Designing a minibinder against hydrogen peroxide-dependent heme synthase

This site on hydrogen peroxide-dependent heme synthase mixes aromatic and aliphatic side chains with many charged ones, especially arginines. A binder must cover the nonpolar patches without stranding polar groups away from water or a partner.

Target sequence: MLSVAFVGGPTGAWQVERVAAVVGRALPAVPRLEVVEGKEDLAGTPTWILRGVTSNLRYTRQDEAVSLAARQEPLGRAPATRAALIPITKSDAWWQLAQDARREILEESSHHIAVGLEYLPAIARRLHHGRDLGAEFDFLTWFEYRPEDSDAFEDLVHRLRKTPEWTFIAREIDIRLSR

Starting binder, with 70 residues and three helices: NEEDEEVREEFYELAEELLENVGDEEVSDEVLERIIDLMAKADPEIFKKLMILYMELMDEMQEKLGAAAR

A model of the two together, with the target as the first chain:
Amino acid sequence: MLSVAFVGGPTGAWQVERVAAVVGRALPAVPRLEVVEGKEDLAGTPTWILRGVTSNLRYTRQDEAVSLAARQEPLGRAPATRAALIPITKSDAWWQLAQDARREILEESSHHIAVGLEYLPAIARRLHHGRDLGAEFDFLTWFEYRPEDSDAFEDLVHRLRKTPEWTFIAREIDIRLSR
Amino acid sequence: NEEDEEVREEFYELAEELLENVGDEEVSDEVLERIIDLMAKADPEIFKKLMILYMELMDEMQEKLGAAAR
């Protein structure tokens, strides 16, 4: 698993174009964002730090993981000079689904895979989770794309926000980035 | 406890099977139904833990299907 910190403050490789509260309490605007993977060597005086852990490859066998990594849409591609960071917190209703509601919600959640697939390889993404770390947000999703794929990204997020699962979001921030 | 560990182990086994079969829609749909059934029957505290794992599994599934489509 890989620890990741999204550091908002005066420095960082990404310029912050906006920090918008979609649902719930806002996050302070900052000029820059730095993505710090692994060791926590944070320089300067950040305004906020959003922490999460990615576990991509958790369920994948090692030999298959090597093959899959060679074919994945990589983050950090030079033409992908746009990004979005979307922190979310799910409501208590989602975490405490009564048994008779679970099947429908889980099945609907699995349908989001098909939506995201329509936008690959153009919109690269990585999921980070923070709930069991006591982090401020349950999930942090990072997206990277080329400027010419910005309309596709807007279409993707629009469709995701119309799903039944979206009604379980208690907090969502939309952070748009360029470099 | 032991019961939590058994349920988590079963989840991991089904998740591995799901990811091994994502290219076969009929098999992967059947395995996903087994995962959902396991989660639907879980005690509430186990369910909360499985929800995190489920979200990670869905993310890995999407990445793997996207890689295969290339």

All structures and outcomes are computed, so statements about binding describe the quality of a predicted interface, untested by experiment. Each candidate is made from the reference, the best design so far, and compared with it. Residues belong to the binder unless marked as the target's.

1. It seems from the prediction that the Lys64Val variant binds more strongly than the starting design. In helix 3, lysine forms a salt bridge with target Glu64 and rests against target Leu68. Valine keeps only the nonpolar contact, which may suit this spot, although the contacts alone do not explain the gain. This candidate becomes the reference.

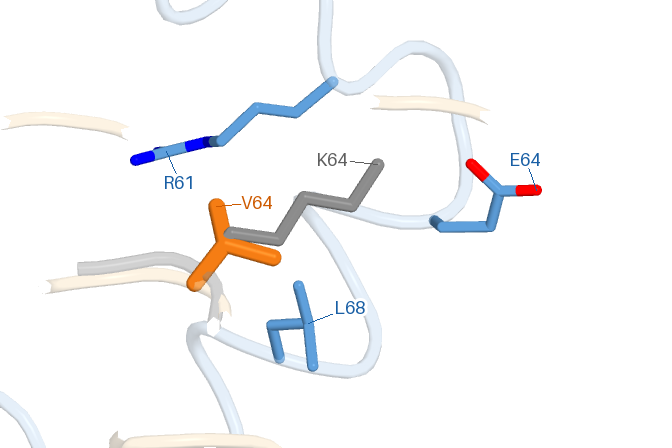
Lys64Val, with the old side chain gray, the new one orange, and target Arg61, Glu64 and Leu68 blue. These views use one predicted model apiece and draw its polar contacts as dashes; the description keeps to bonds found in a majority of the models.

2. Put simply, Glu56Val, Gln62Leu, Ala67Leu and Arg70Asn together are predicted to make the binder stick far less tightly. These mutations, in helix 3 and the following loop, leave no reliable bound structure. Valine cannot make the hydrogen bonds of Glu56 to target Ser55 and His129, a possible cause, but no single mutation can be blamed.

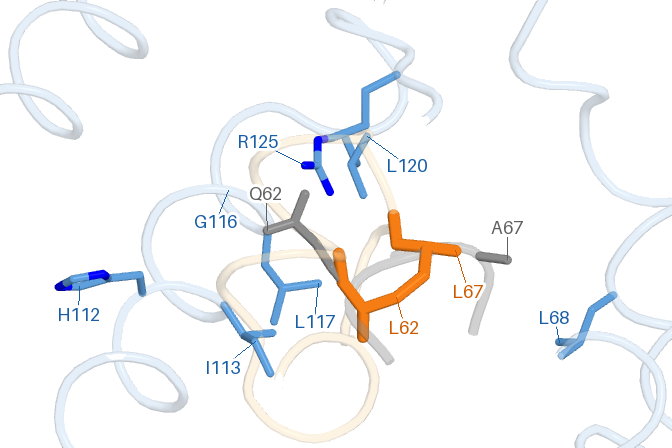
Gln62Leu and Ala67Leu laid onto the reference pose, with target Leu68, Ile113, Leu117 and Arg125.

3. The computed binding call for Met55Tyr is a loss. Methionine in helix 3 lies against target Trp94 and Phe139. Tyrosine keeps the latter contact and hydrogen-bonds to target Lys90 and Glu165, but leaves the tryptophan, while Phe47, Ile52 and Glu56 each lose a contact. The rigid ring may disturb neighboring packing.

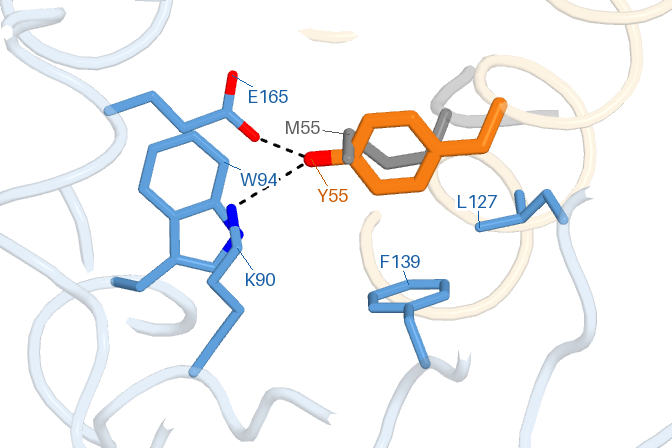
Met55Tyr with target Lys90, Trp94, Phe139 and Glu165.

4. The Leu32His variant seems, as modelled, to bind far less strongly than the reference. Leucine in helix 2 only grazes target Ser110, whereas histidine settles against it. Polar contacts appear elsewhere, though Glu60 loses its packing against target Arg58. These changes do not explain so large a loss.

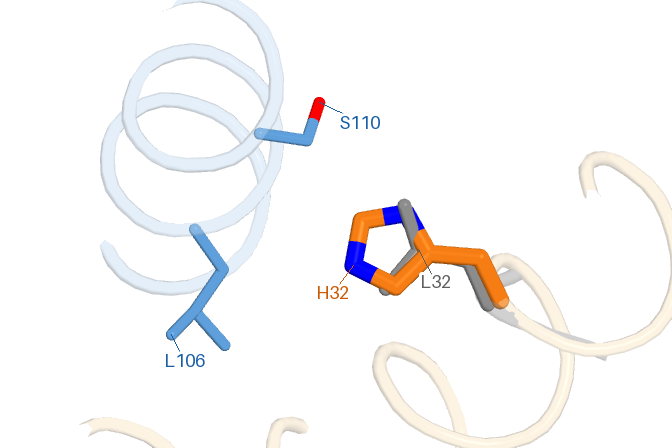
Leu32His with target Leu106 and Ser110.

5. In short, Glu56His is expected to loosen binding greatly. In helix 3, glutamate hydrogen-bonds to target Ser55 and His129; with histidine, the binder cannot be placed with confidence. A largely neutral ring probably cannot reproduce the reach and bonding of the carboxylate.

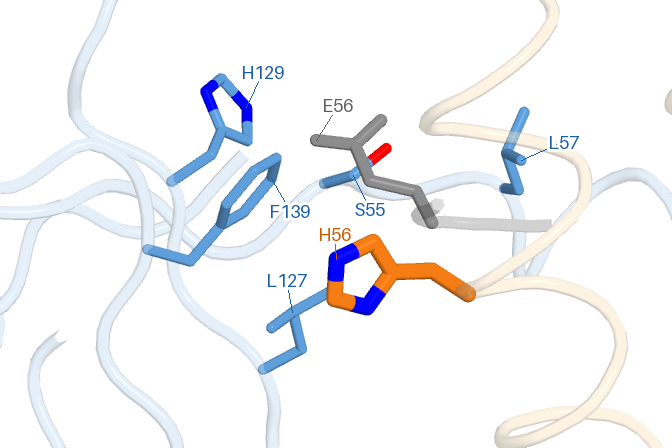
Glu56His laid onto the reference pose, with target Ser55 and His129.

6. For Phe47Leu, the predicted result is a large loss. Phenylalanine, early in helix 3, sits against target Leu97 and Arg102. Leucine keeps the arginine contact but trades target Leu97 for Trp95, and Ile52, Tyr54 and Met58 also lose packing. The broad ring may help seat the whole helix.

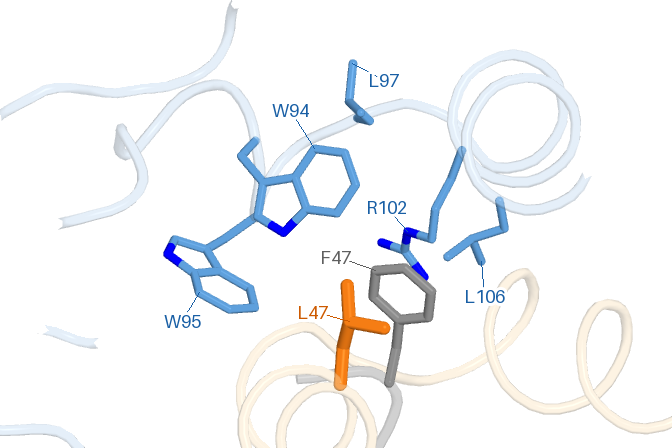
Phe47Leu with target Trp95, Leu97 and Arg102.

7. It appears from the model that the Met58Tyr variant binds much less strongly than the reference. Methionine in helix 3 touches target Ser110 and Ile113, while tyrosine touches target Ile113 and Arg125. Hydrogen bonds form elsewhere, but Ile52, Gln62 and Val64 lose packing, suggesting that a slim, flexible chain fits better.

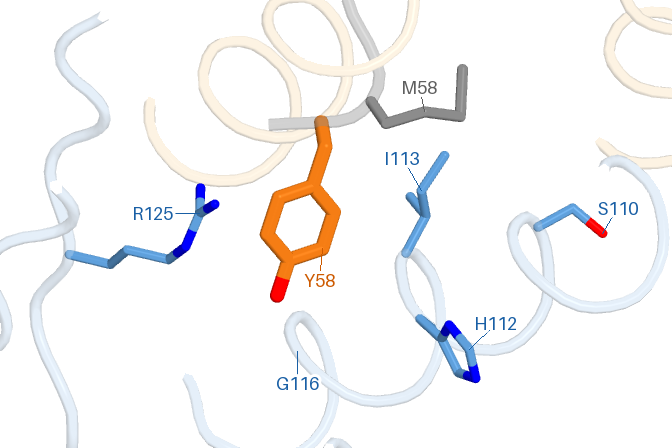
Met58Tyr with target Ser110, Ile113 and Arg125.

8. Put simply, Leu19Arg is predicted to make the binder stick less tightly. Leucine in helix 1 rests on target Thr60, but arginine finds no lasting partner, and Glu60 loses its hold on target Leu57 and Arg58. Positive charge may be unwelcome beside this arginine-bearing target loop.

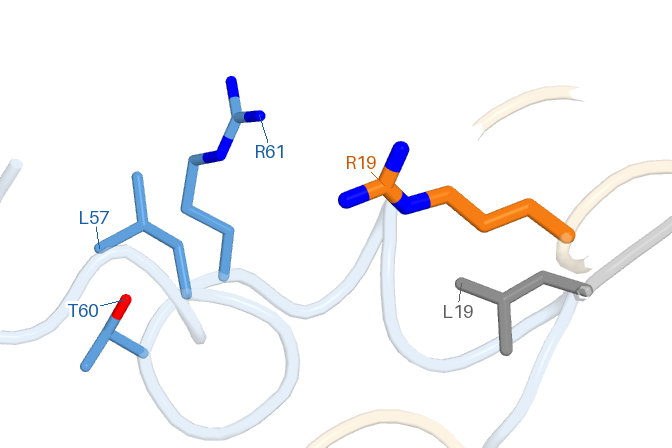
Leu19Arg with target Leu57, Thr60 and Arg61.

9. The computed call for Ile36Val, Met55Glu, Val64Arg and Arg70Gln together is a large loss. No dependable complex emerges. Shortening Ile36 in helix 2 could weaken packing against target Arg103, Leu106 and Glu107, and Glu55 would bring charge toward target Trp94 and Phe139. The individual effects cannot be separated.

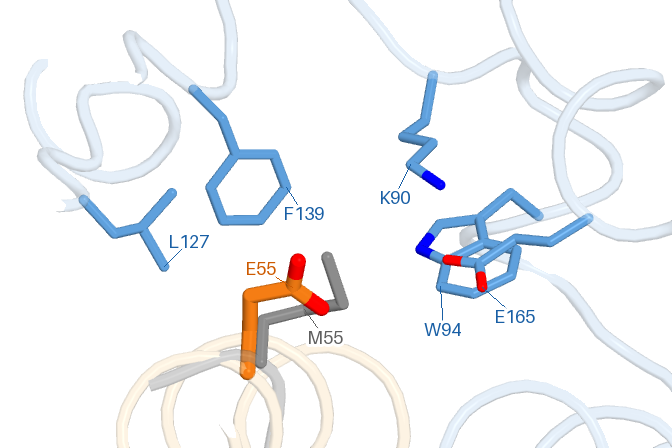
Met55Glu laid onto the reference pose, with target Trp94, Phe139 and Glu165.

10. The Glu60His variant seems, by prediction, to bind far less strongly than the reference. Glutamate in helix 3 lies along target Leu57 and Arg58 and hydrogen-bonds to the latter's backbone. With histidine the binder shifts, and the ring merely brushes target Arg71. The carboxylate probably helps fix the binder's position.

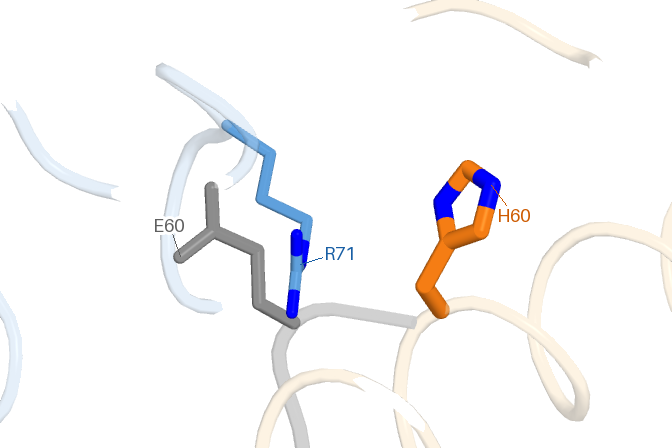
Glu60His with target Arg71, the old binder laid onto the new pose.

11. In plain terms, Glu16Gln, Ala40Val, Pro44Asp and Leu53Tyr together are predicted to tighten binding. In helix 1, Gln16 packs against target Tyr59, which glutamate only skims. In helix 2, Val40 keeps alanine's contacts and adds packing against target Arg102 and a backbone hydrogen bond to target Gln99. In helix 3, Asp44 turns proline's faint contact with target Arg102 into a salt bridge, while Tyr53 just reaches target Tyr59, where leucine has no steady partner. Any of these may contribute, and all four pass into the new reference.

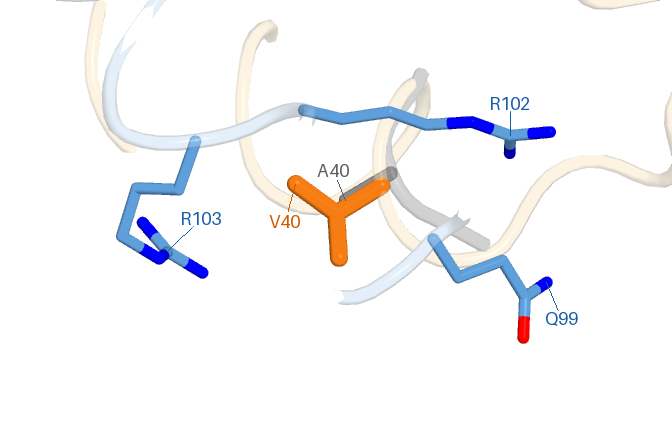
Ala40Val with target Gln99, Arg102 and Arg103.

12. The modelled binding call for Tyr54Gln is a large loss. Tyrosine in helix 3 both covers target Leu106 and hydrogen-bonds to its backbone. Glutamine yields no trustworthy placement, perhaps because it lacks the ring's reach and nonpolar surface.

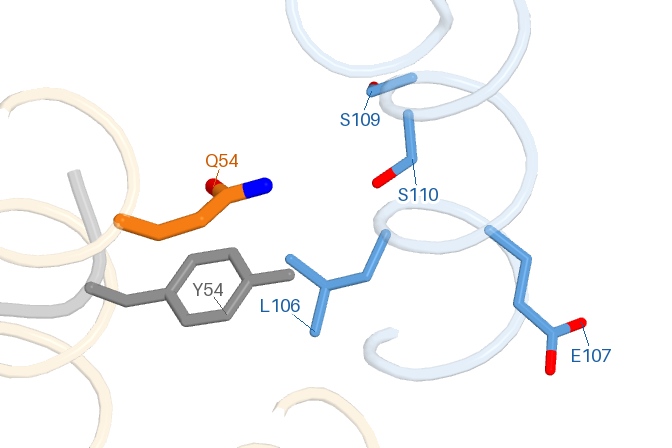
Tyr54Gln with target Leu106, Glu107, Ser109 and Ser110.

13. The candidate with Tyr12Glu, Glu25Pro, Val40Ala and Val64Arg appears in the model to bind far less strongly than the reference. Position 12 in helix 1 loses target Tyr59, and Ala40 stops packing against target Arg102. Position 25 has no steady contact in either form, though proline could disturb helix 2. Arg64 restores a salt bridge to target Glu64 without rescuing the combination, and the blame cannot be apportioned.

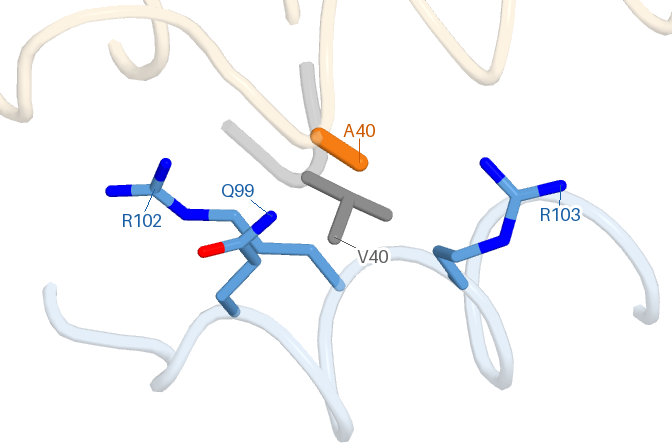
Val40Ala with target Gln99, Arg102 and Arg103.

14. Put simply, Lys41Leu, Phe47Leu, Tyr53Leu and Glu56Ile are expected to make the binder stick far less tightly. These mutations in helices 2 and 3 give no credible bound arrangement. Phe47Leu is already unfavorable alone, and isoleucine cannot supply the Glu56 salt bridge to target Arg58 or its hydrogen bond to target His129. Both are plausible causes.

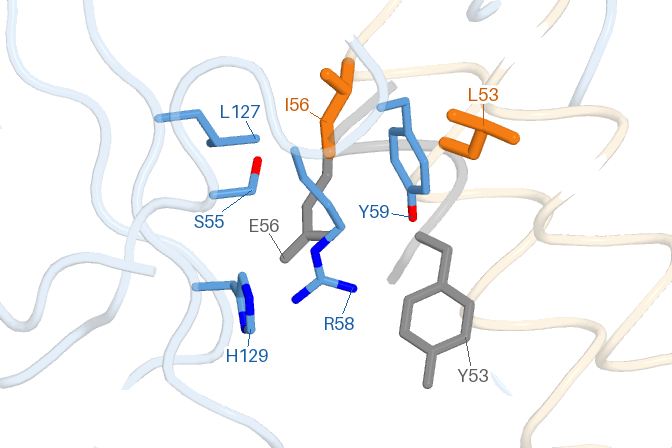
Glu56Ile and Tyr53Leu laid onto the reference pose, with target Arg58, Tyr59 and His129.

15. The predicted call for Gln16Asn is a loss. One methylene shorter, asparagine in helix 1 only grazes target Tyr59 and Thr60, where glutamine packs against the tyrosine. Leu19, Glu56 and Glu60 also lose contacts with this target loop. Length may matter, although the equally long glutamate also makes little contact in the earlier reference.

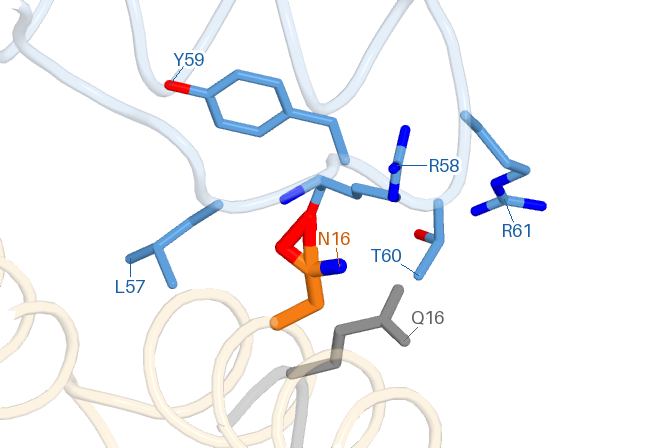
Gln16Asn with target Arg58, Tyr59 and Thr60.

The best design is candidate 11, which carries Glu16Gln, Ala40Val, Pro44Asp, Leu53Tyr and Lys64Val. Its interface is modelled with confidence, and it is predicted to bind far better than the starting design.

Final sequence: NEEDEEVREEFYELAQELLENVGDEEVSDEVLERIIDLMVKADDEIFKKLMIYYMELMDEMQEVLGAAAR

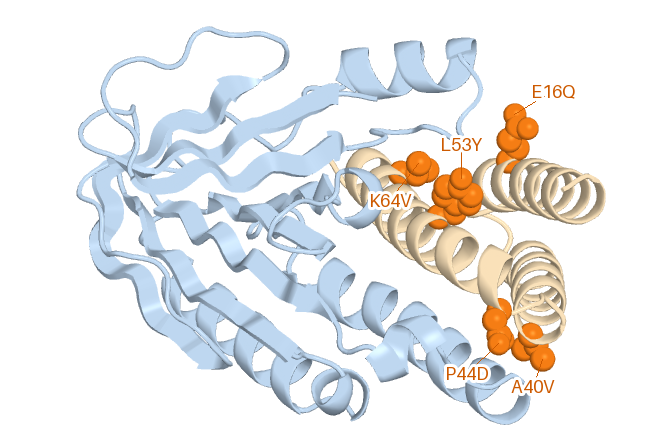
The final complex, with the target pale blue, the binder pale orange and the side chains that differ from the start as orange spheres.

The predictions favor an interface carried mainly by helix 3. It needs aromatic side chains at 47, against target Leu97 and Arg102, and at 54, against target Leu106. Flexible methionines suit 55 and 58, beside target Phe139 and Ile113. Glutamates at 56 and 60 engage target His129 and the loop around target Arg58.

In support, the predictions favor leucine at 19 and 32, glutamine over asparagine at 16 beside target Tyr59, and valine over lysine at 64. Val40 and Asp44 suit target Arg102, though their benefit is seen only within a group of mutations. The substitutions to avoid are histidine at 32, 56 or 60, tyrosine at 55 or 58, arginine at 19, and loss of the rings at 47 or 54. Here, added hydrogen bonds are not predicted to repay the loss of established packing.